Student: The target is a Rap1a/Tai family immunity protein from an unclassified Phenylobacterium.

Target sequence: MNWLVMLATGVISTSPVPDLRGFLDGQQLHEHCWPDPADDLADLRSALCLGYVVGSADQILAAEAGARPQLRTFCPPANVTAEDLRGAAVAFLARHPEARGAAASTVMAAALADGFGCDRANPGID

Starting minibinder: MFSFDDVDLNDPEFKDFVFRNAEEIERVMEELNGGPPAGYGPLSAQFLALAAAMYAREKRRRQ

The two are predicted to dock like this:
Amino acid sequence: MNWLVMLATGVISTSPVPDLRGFLDGQQLHEHCWPDPADDLADLRSALCLGYVVGSADQILAAEAGARPQLRTFCPPANVTAEDLRGAAVAFLARHPEARGAAASTVMAAALADGFGCDRANPGID
Amino acid sequence: MFSFDDVDLNDPEFKDFVFRNAEEIERVMEELNGGPPAGYGPLSAQFLALAAAMYAREKRRRQ
Repeated sequence: MNWLVMLATGVISTSPVPDLRGFLDGQQLHEHCWPDPADDLADLRSALCLGYVVGSADQILAAEAGARPQLRTFCPPANVTAEDLRGAAVAFLARHPEARGAAASTVMAAALADGFGCDRANPGID
Repeated sequence: MFSFDDVDLNDPEFKDFVFRNAEEIERVMEELNGGPPAGYGPLSAQFLALAAAMYAREKRRRQ
């Protein structure tokens, strides 16, 4: 057996990047935020979705609190709801099916910037 | 579907449910998320939302 075949298979010596399985990807986020309503676990997935989108929004707001206004990406209205945030995530994943392979945290940053972008005429100070 | 309006998160009965069932709530969260929490991101918010949904299920079962 030659080296090229052994390298191509990679099976015996390969140590892939550890599977950190605690991290969601965009596909899992979509399954949580748009669950099959016939699924017995749909209510639990929906809860995981709402927790994830609210937590992501809070994290992004905290990270951007000290940023110069032109660097801010997420400018929600004061009355934004968890359901609004879920809707932005679902809409983004519908428009960008290629994002389902990305980390859910990356998807959230993009989805919230897309759905709640900052308006230069109405800066995110408010 | 789940809504945060389904459960009063300040209800002492809910808080007691979380205390008694914390291990099971974490196990269900890990199972549905596909692995143990990594310590980054919104895991506390996911835990609380899942706990509320499981509490709402338990109350319906006892009715």

Tutor: All structures and binding effects here are computed predictions, not measurements.

Student: Up, down, or flat: binding after the binder mutations F2->R and A49->G?

Tutor: Far down, in the prediction, with no reliable binding pose. Binder F2 originally rests against target S46 and A47, and binder A49 against target A47. Both mutations plausibly remove nonpolar packing.

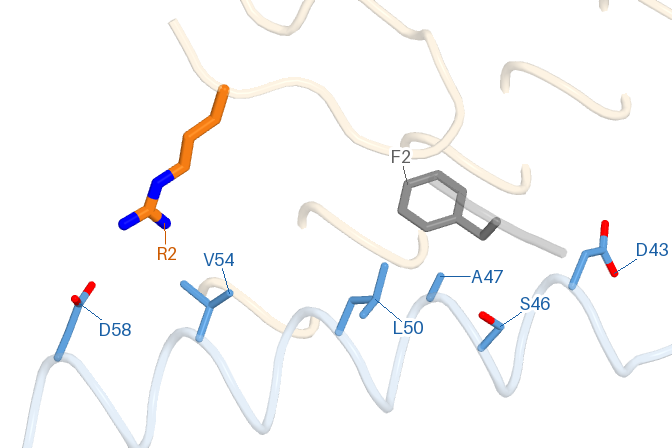
F2->R overlaid on the parent's pose, with the old side chain gray, the new one orange, and target residues, including S46 and A47, blue. These views use one predicted model apiece and draw its polar contacts as dashes; the text counts only contacts that most of the models share.

Student: What would you expect from G34->L with Y40->W?

Tutor: Expect much weaker binding, with no convincing complex. In the parent sequence, binder G34 grazes target Q28, while binder Y40 has no steady contact. Their loop may need glycine's flexibility or lack room for larger groups.

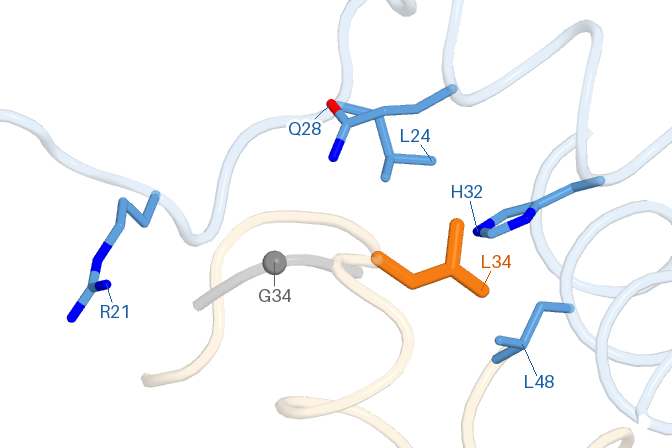
G34->L overlaid on the parent's pose, near target Q28 and H32.

Student: Will the target be bound less tightly after P37->V and S44->A?

Tutor: No, more tightly, as modelled, so this becomes the parent sequence. Neither position steadily touches the target before or after. Binder L43 gains packing against target F23 and Y52, while binder Q46 loses target G51, suggesting an indirect benefit.

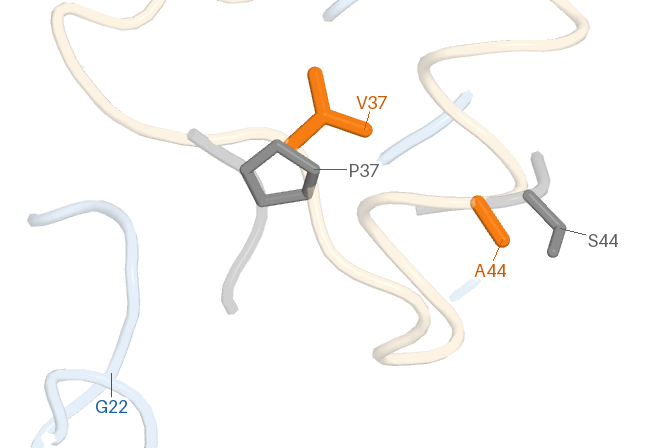
P37->V and S44->A, with target G22.

Student: Up, down, or flat after Y40->H and A53->V?

Tutor: Predicted binding falls sharply, leaving no dependable pose. In the new parent, binder Y40 lies against target F23, and binder A53, in the second helix, skims target D43, L44 and A47. Histidine may weaken the loop's packing, or branched valine may crowd the helix.

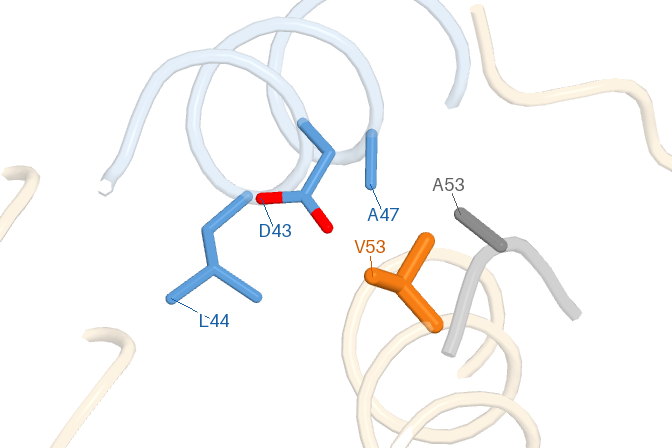
A53->V, with target D43, L44 and A47.

Student: What should I expect from A49->R with R57->L?

Tutor: Expect far weaker binding, without a credible pose. Binder R57 normally forms a salt bridge with target D43, hydrogen-bonds to the target backbone at D40 and leans on target L44. Leucine cannot supply those polar interactions, and arginine probably fits poorly where binder A49 meets target A47.

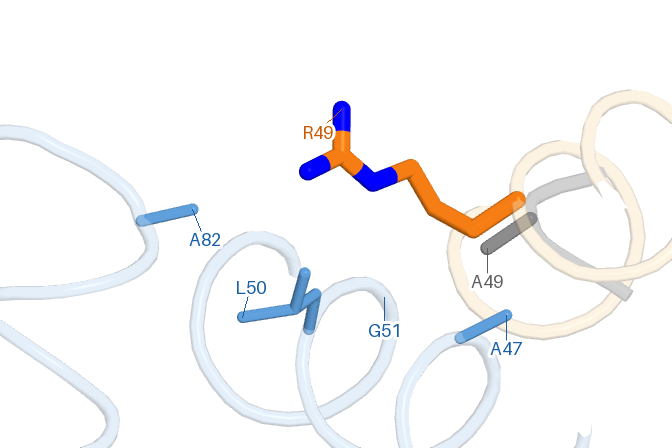
A49->R, with target A47, L50 and G51.

Student: Will binding be less tight after A38->P?

Tutor: Yes, it is predicted to weaken. Proline keeps alanine's contact with target F23, and binder P42 gains target S56, but binder Y40 loses target F23. A stiffer loop may hold that tyrosine less favorably.

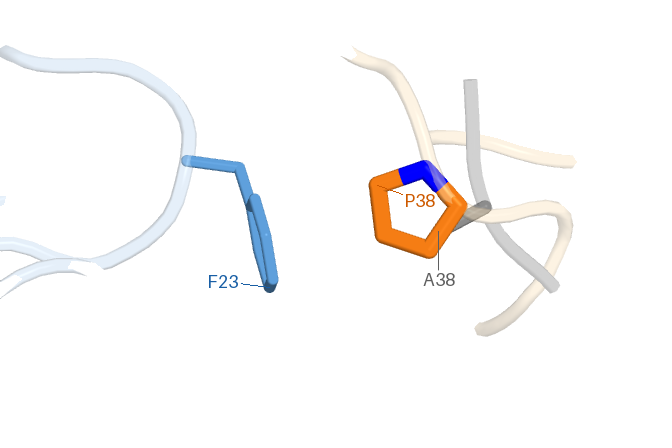
A38->P, with target F23.

Student: Up, down, or flat after L43->F?

Tutor: Up, by prediction, and the mutation joins the parent sequence. On the second helix, leucine touches target F23 and Y52; phenylalanine keeps both and reaches target L24. Its broad ring seems to suit this aromatic, nonpolar patch. Binder L32 also gains target L44, and binder V37 replaces Y40 against target F23.

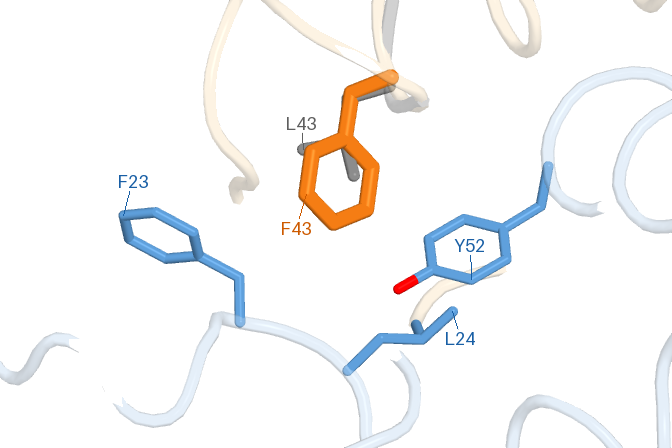
L43->F, with target F23, L24 and Y52.

Student: What would you expect from M1->N and F2->L?

Tutor: Expect weaker binding. Binder M1 touches target S46, and binder F2 covers target S46, A47 and L50. Neither replacement holds a steady contact, and binder F4 loses target A82, so the N-terminal loop apparently loosens.

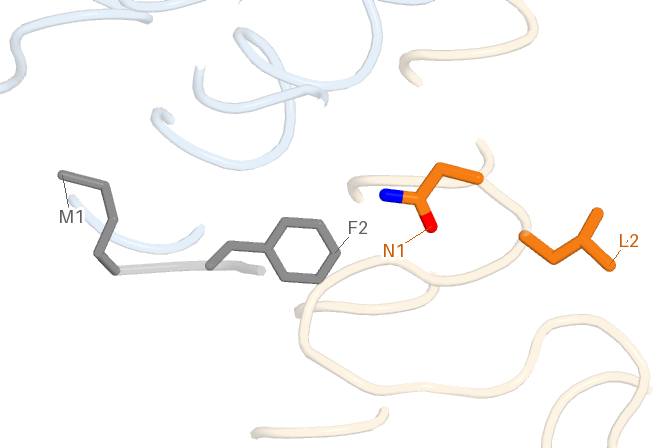
M1->N and F2->L, with the old binder overlaid on the new pose and no target residue near enough to draw.

Student: Will the target be held less tightly after V37->A and A53->E?

Tutor: Yes, far less tightly, as predicted. Alanine loses valine's contact with target F23. Glutamate presses against target D43, L44 and A47, bringing its negative charge beside the aspartate's. Repulsion and lost packing may outweigh gains elsewhere, such as binder F4 reaching target V54.

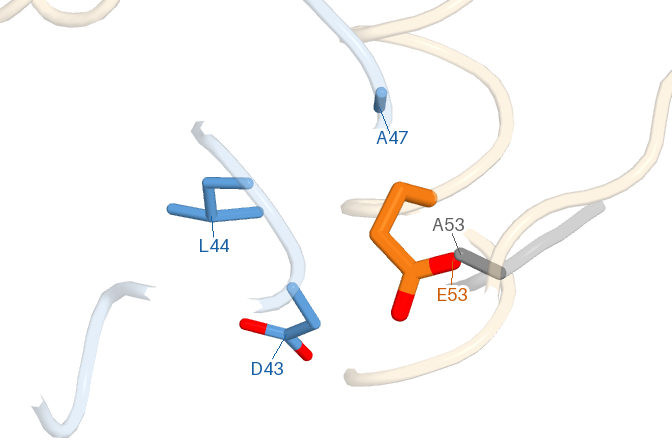
A53->E, with target D43, L44 and A47.

Student: Up, down, or flat after S3->N and R57->N?

Tutor: Steeply down, as computed. Binder position 3 loses only a glancing touch on target L50. Binder N57, shorter and neutral, loses the bonds to target D40 and D43 and merely brushes target L44. Binder R60's salt bridge to target D43 also goes, making lost charge pairing the likelier cause.

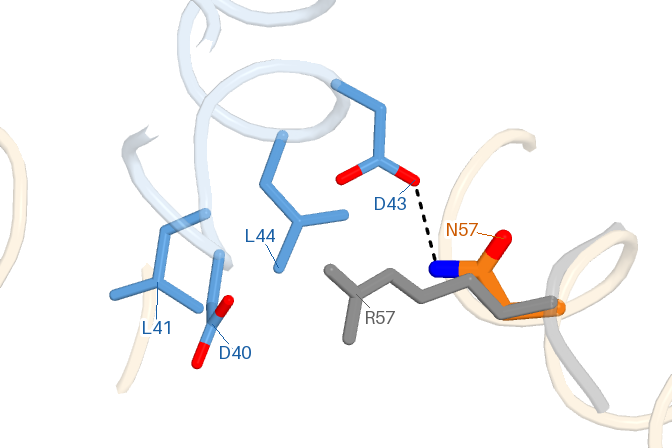
R57->N, with target D40, D43 and L44.

Student: What would you expect from Q46->F?

Tutor: Expect much weaker binding; this mutation alone leaves no trustworthy pose. Binder Q46 nestles against target L48 and Y52 and hydrogen-bonds to that leucine's backbone. Phenylalanine cannot make this bond and may be too bulky.

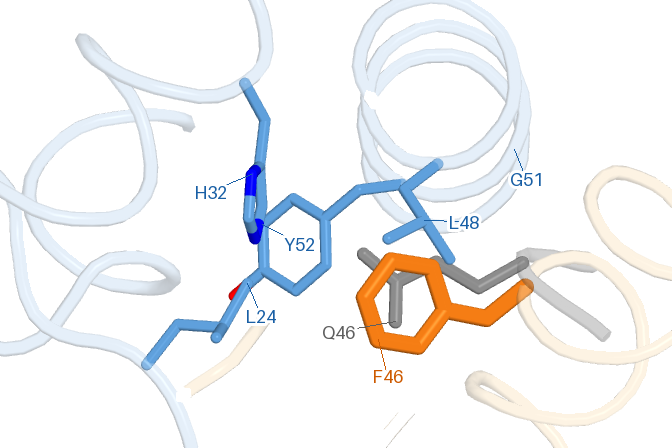
Q46->F, with target L48, G51 and Y52.

Student: Will binding be less tight after F2->T and R57->W?

Tutor: Yes, the predicted loss is large, with no reliable complex. The candidate gives up the ring against target S46, A47 and L50 and a positive charge facing target D43. Either loss could matter.

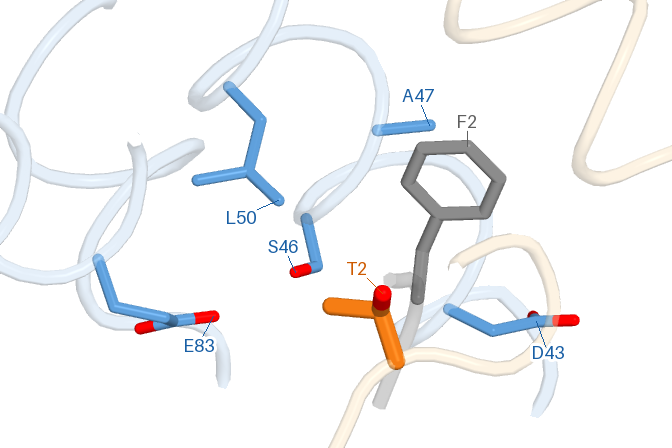
F2->T overlaid on the parent's pose, near target S46, A47 and L50.

Student: Up, down, or flat after P42->G and A56->L?

Tutor: Far down, in the model. Binder P42 sits against target Y52 and G55, whereas glycine only skims target G51 and G55. Binder V37, A38 and F43 all lose target F23, so proline may organize this region. Binder position 56 has no steady contact either way, though its mutation could contribute.

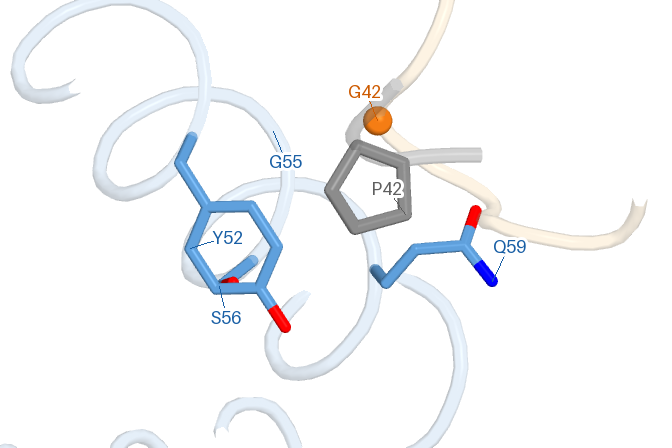
P42->G, with target Y52, G55 and S56.

Student: What should I expect from P42->T with A53->F?

Tutor: Expect far weaker binding and no convincing pose. Threonine may not reproduce proline's fit against target Y52 and G55, while phenylalanine may overfill the gap beside target D43, L44 and A47.

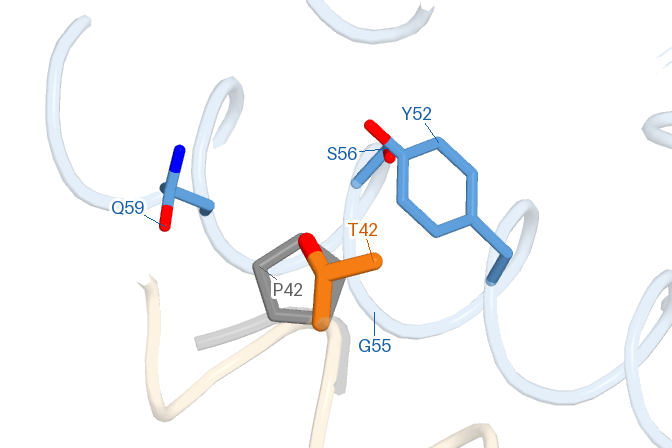
P42->T overlaid on the parent's pose, near target Y52 and G55.

Student: Will the target be bound less tightly after P36->I and A53->I?

Tutor: Yes, much less tightly, by prediction, with no dependable pose. Binder P36 only brushes target F23 but may shape the loop. Enlarging binder A53 again suggests crowding near target L44, though the effects cannot be separated.

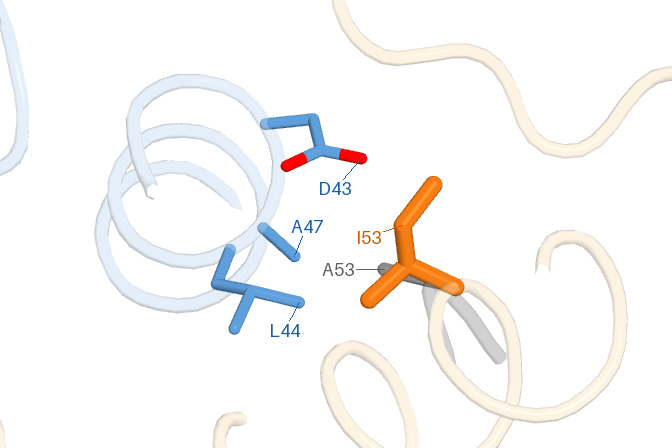
A53->I, with target D43, L44 and A47.

Student: Up, down, or flat after P36->D and F43->L?

Tutor: Predicted binding drops steeply, leaving no credible complex. The binder loses its ring against target F23, L24 and Y52. Since earlier parents dock with leucine there, replacing the loop's proline with charged aspartate probably contributes too.

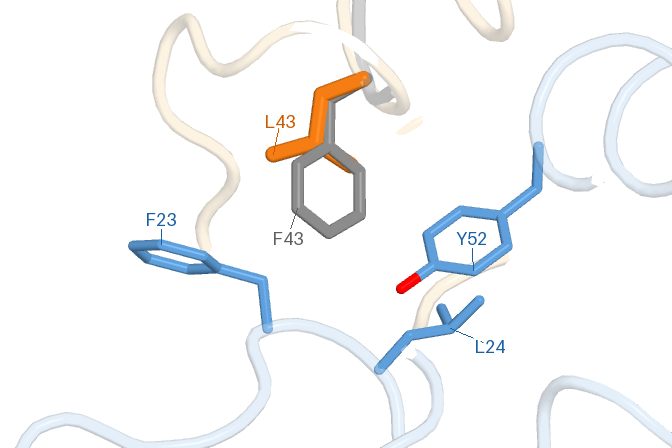
F43->L, with target F23, L24 and Y52.

Student: What would you expect from A38->P with L48->K?

Tutor: Expect stronger binding, and both mutations are kept. Proline retains alanine's contact with target F23, and binder P42 gains target S56. Binder position 48 has no steady contact before or after. A38->P alone hurts an earlier parent, so the lysine or the intervening L43->F may matter; the contacts don't settle it.

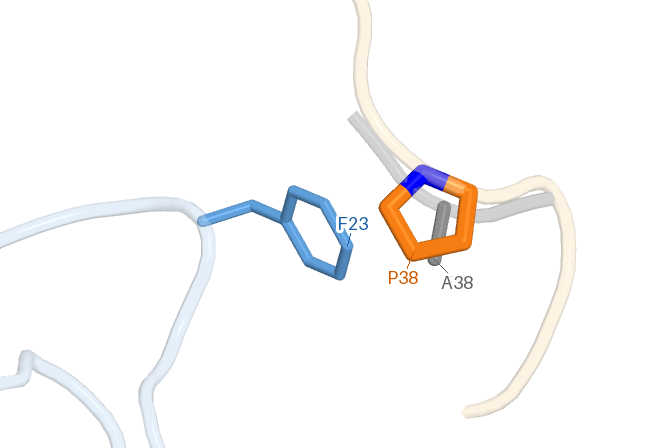
A38->P, with target F23.

Student: Which design is best overall?

Tutor: That candidate, carrying P37->V, A38->P, L43->F, S44->A and L48->K. Its predicted binding is far better than the starting design's, with a confidently modelled interface.

Final sequence: MFSFDDVDLNDPEFKDFVFRNAEEIERVMEELNGGPVPGYGPFAAQFKALAAAMYAREKRRRQ

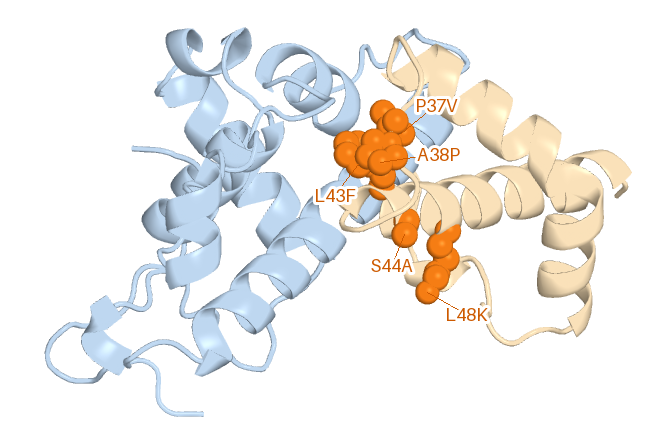
The final complex, with the target pale blue, the binder pale orange, and side chains that differ from the start as orange spheres.

Student: What does this target want from a binder?

Tutor: The predictions favor aromatic rings at binder F43, against target F23, L24 and Y52, and at binder F2, against target A47 and L50. They favor binder Q46 for its hydrogen bond to the target backbone, binder P42 against target Y52 and G55, and positive binder R57 and R60 beside target D43. Binder V37 and P38 add nonpolar packing on target F23. Binder F4, L32, N33, A45 and L50 also line the interface but are never varied.

The predictions suggest keeping alanine at binder positions 49 and 53, avoiding bulk or negative charge at 53, and preserving the binder loop's G34 and P36. The evidence is cleanest for F43 and Q46, since the other preferences rest largely on paired mutations.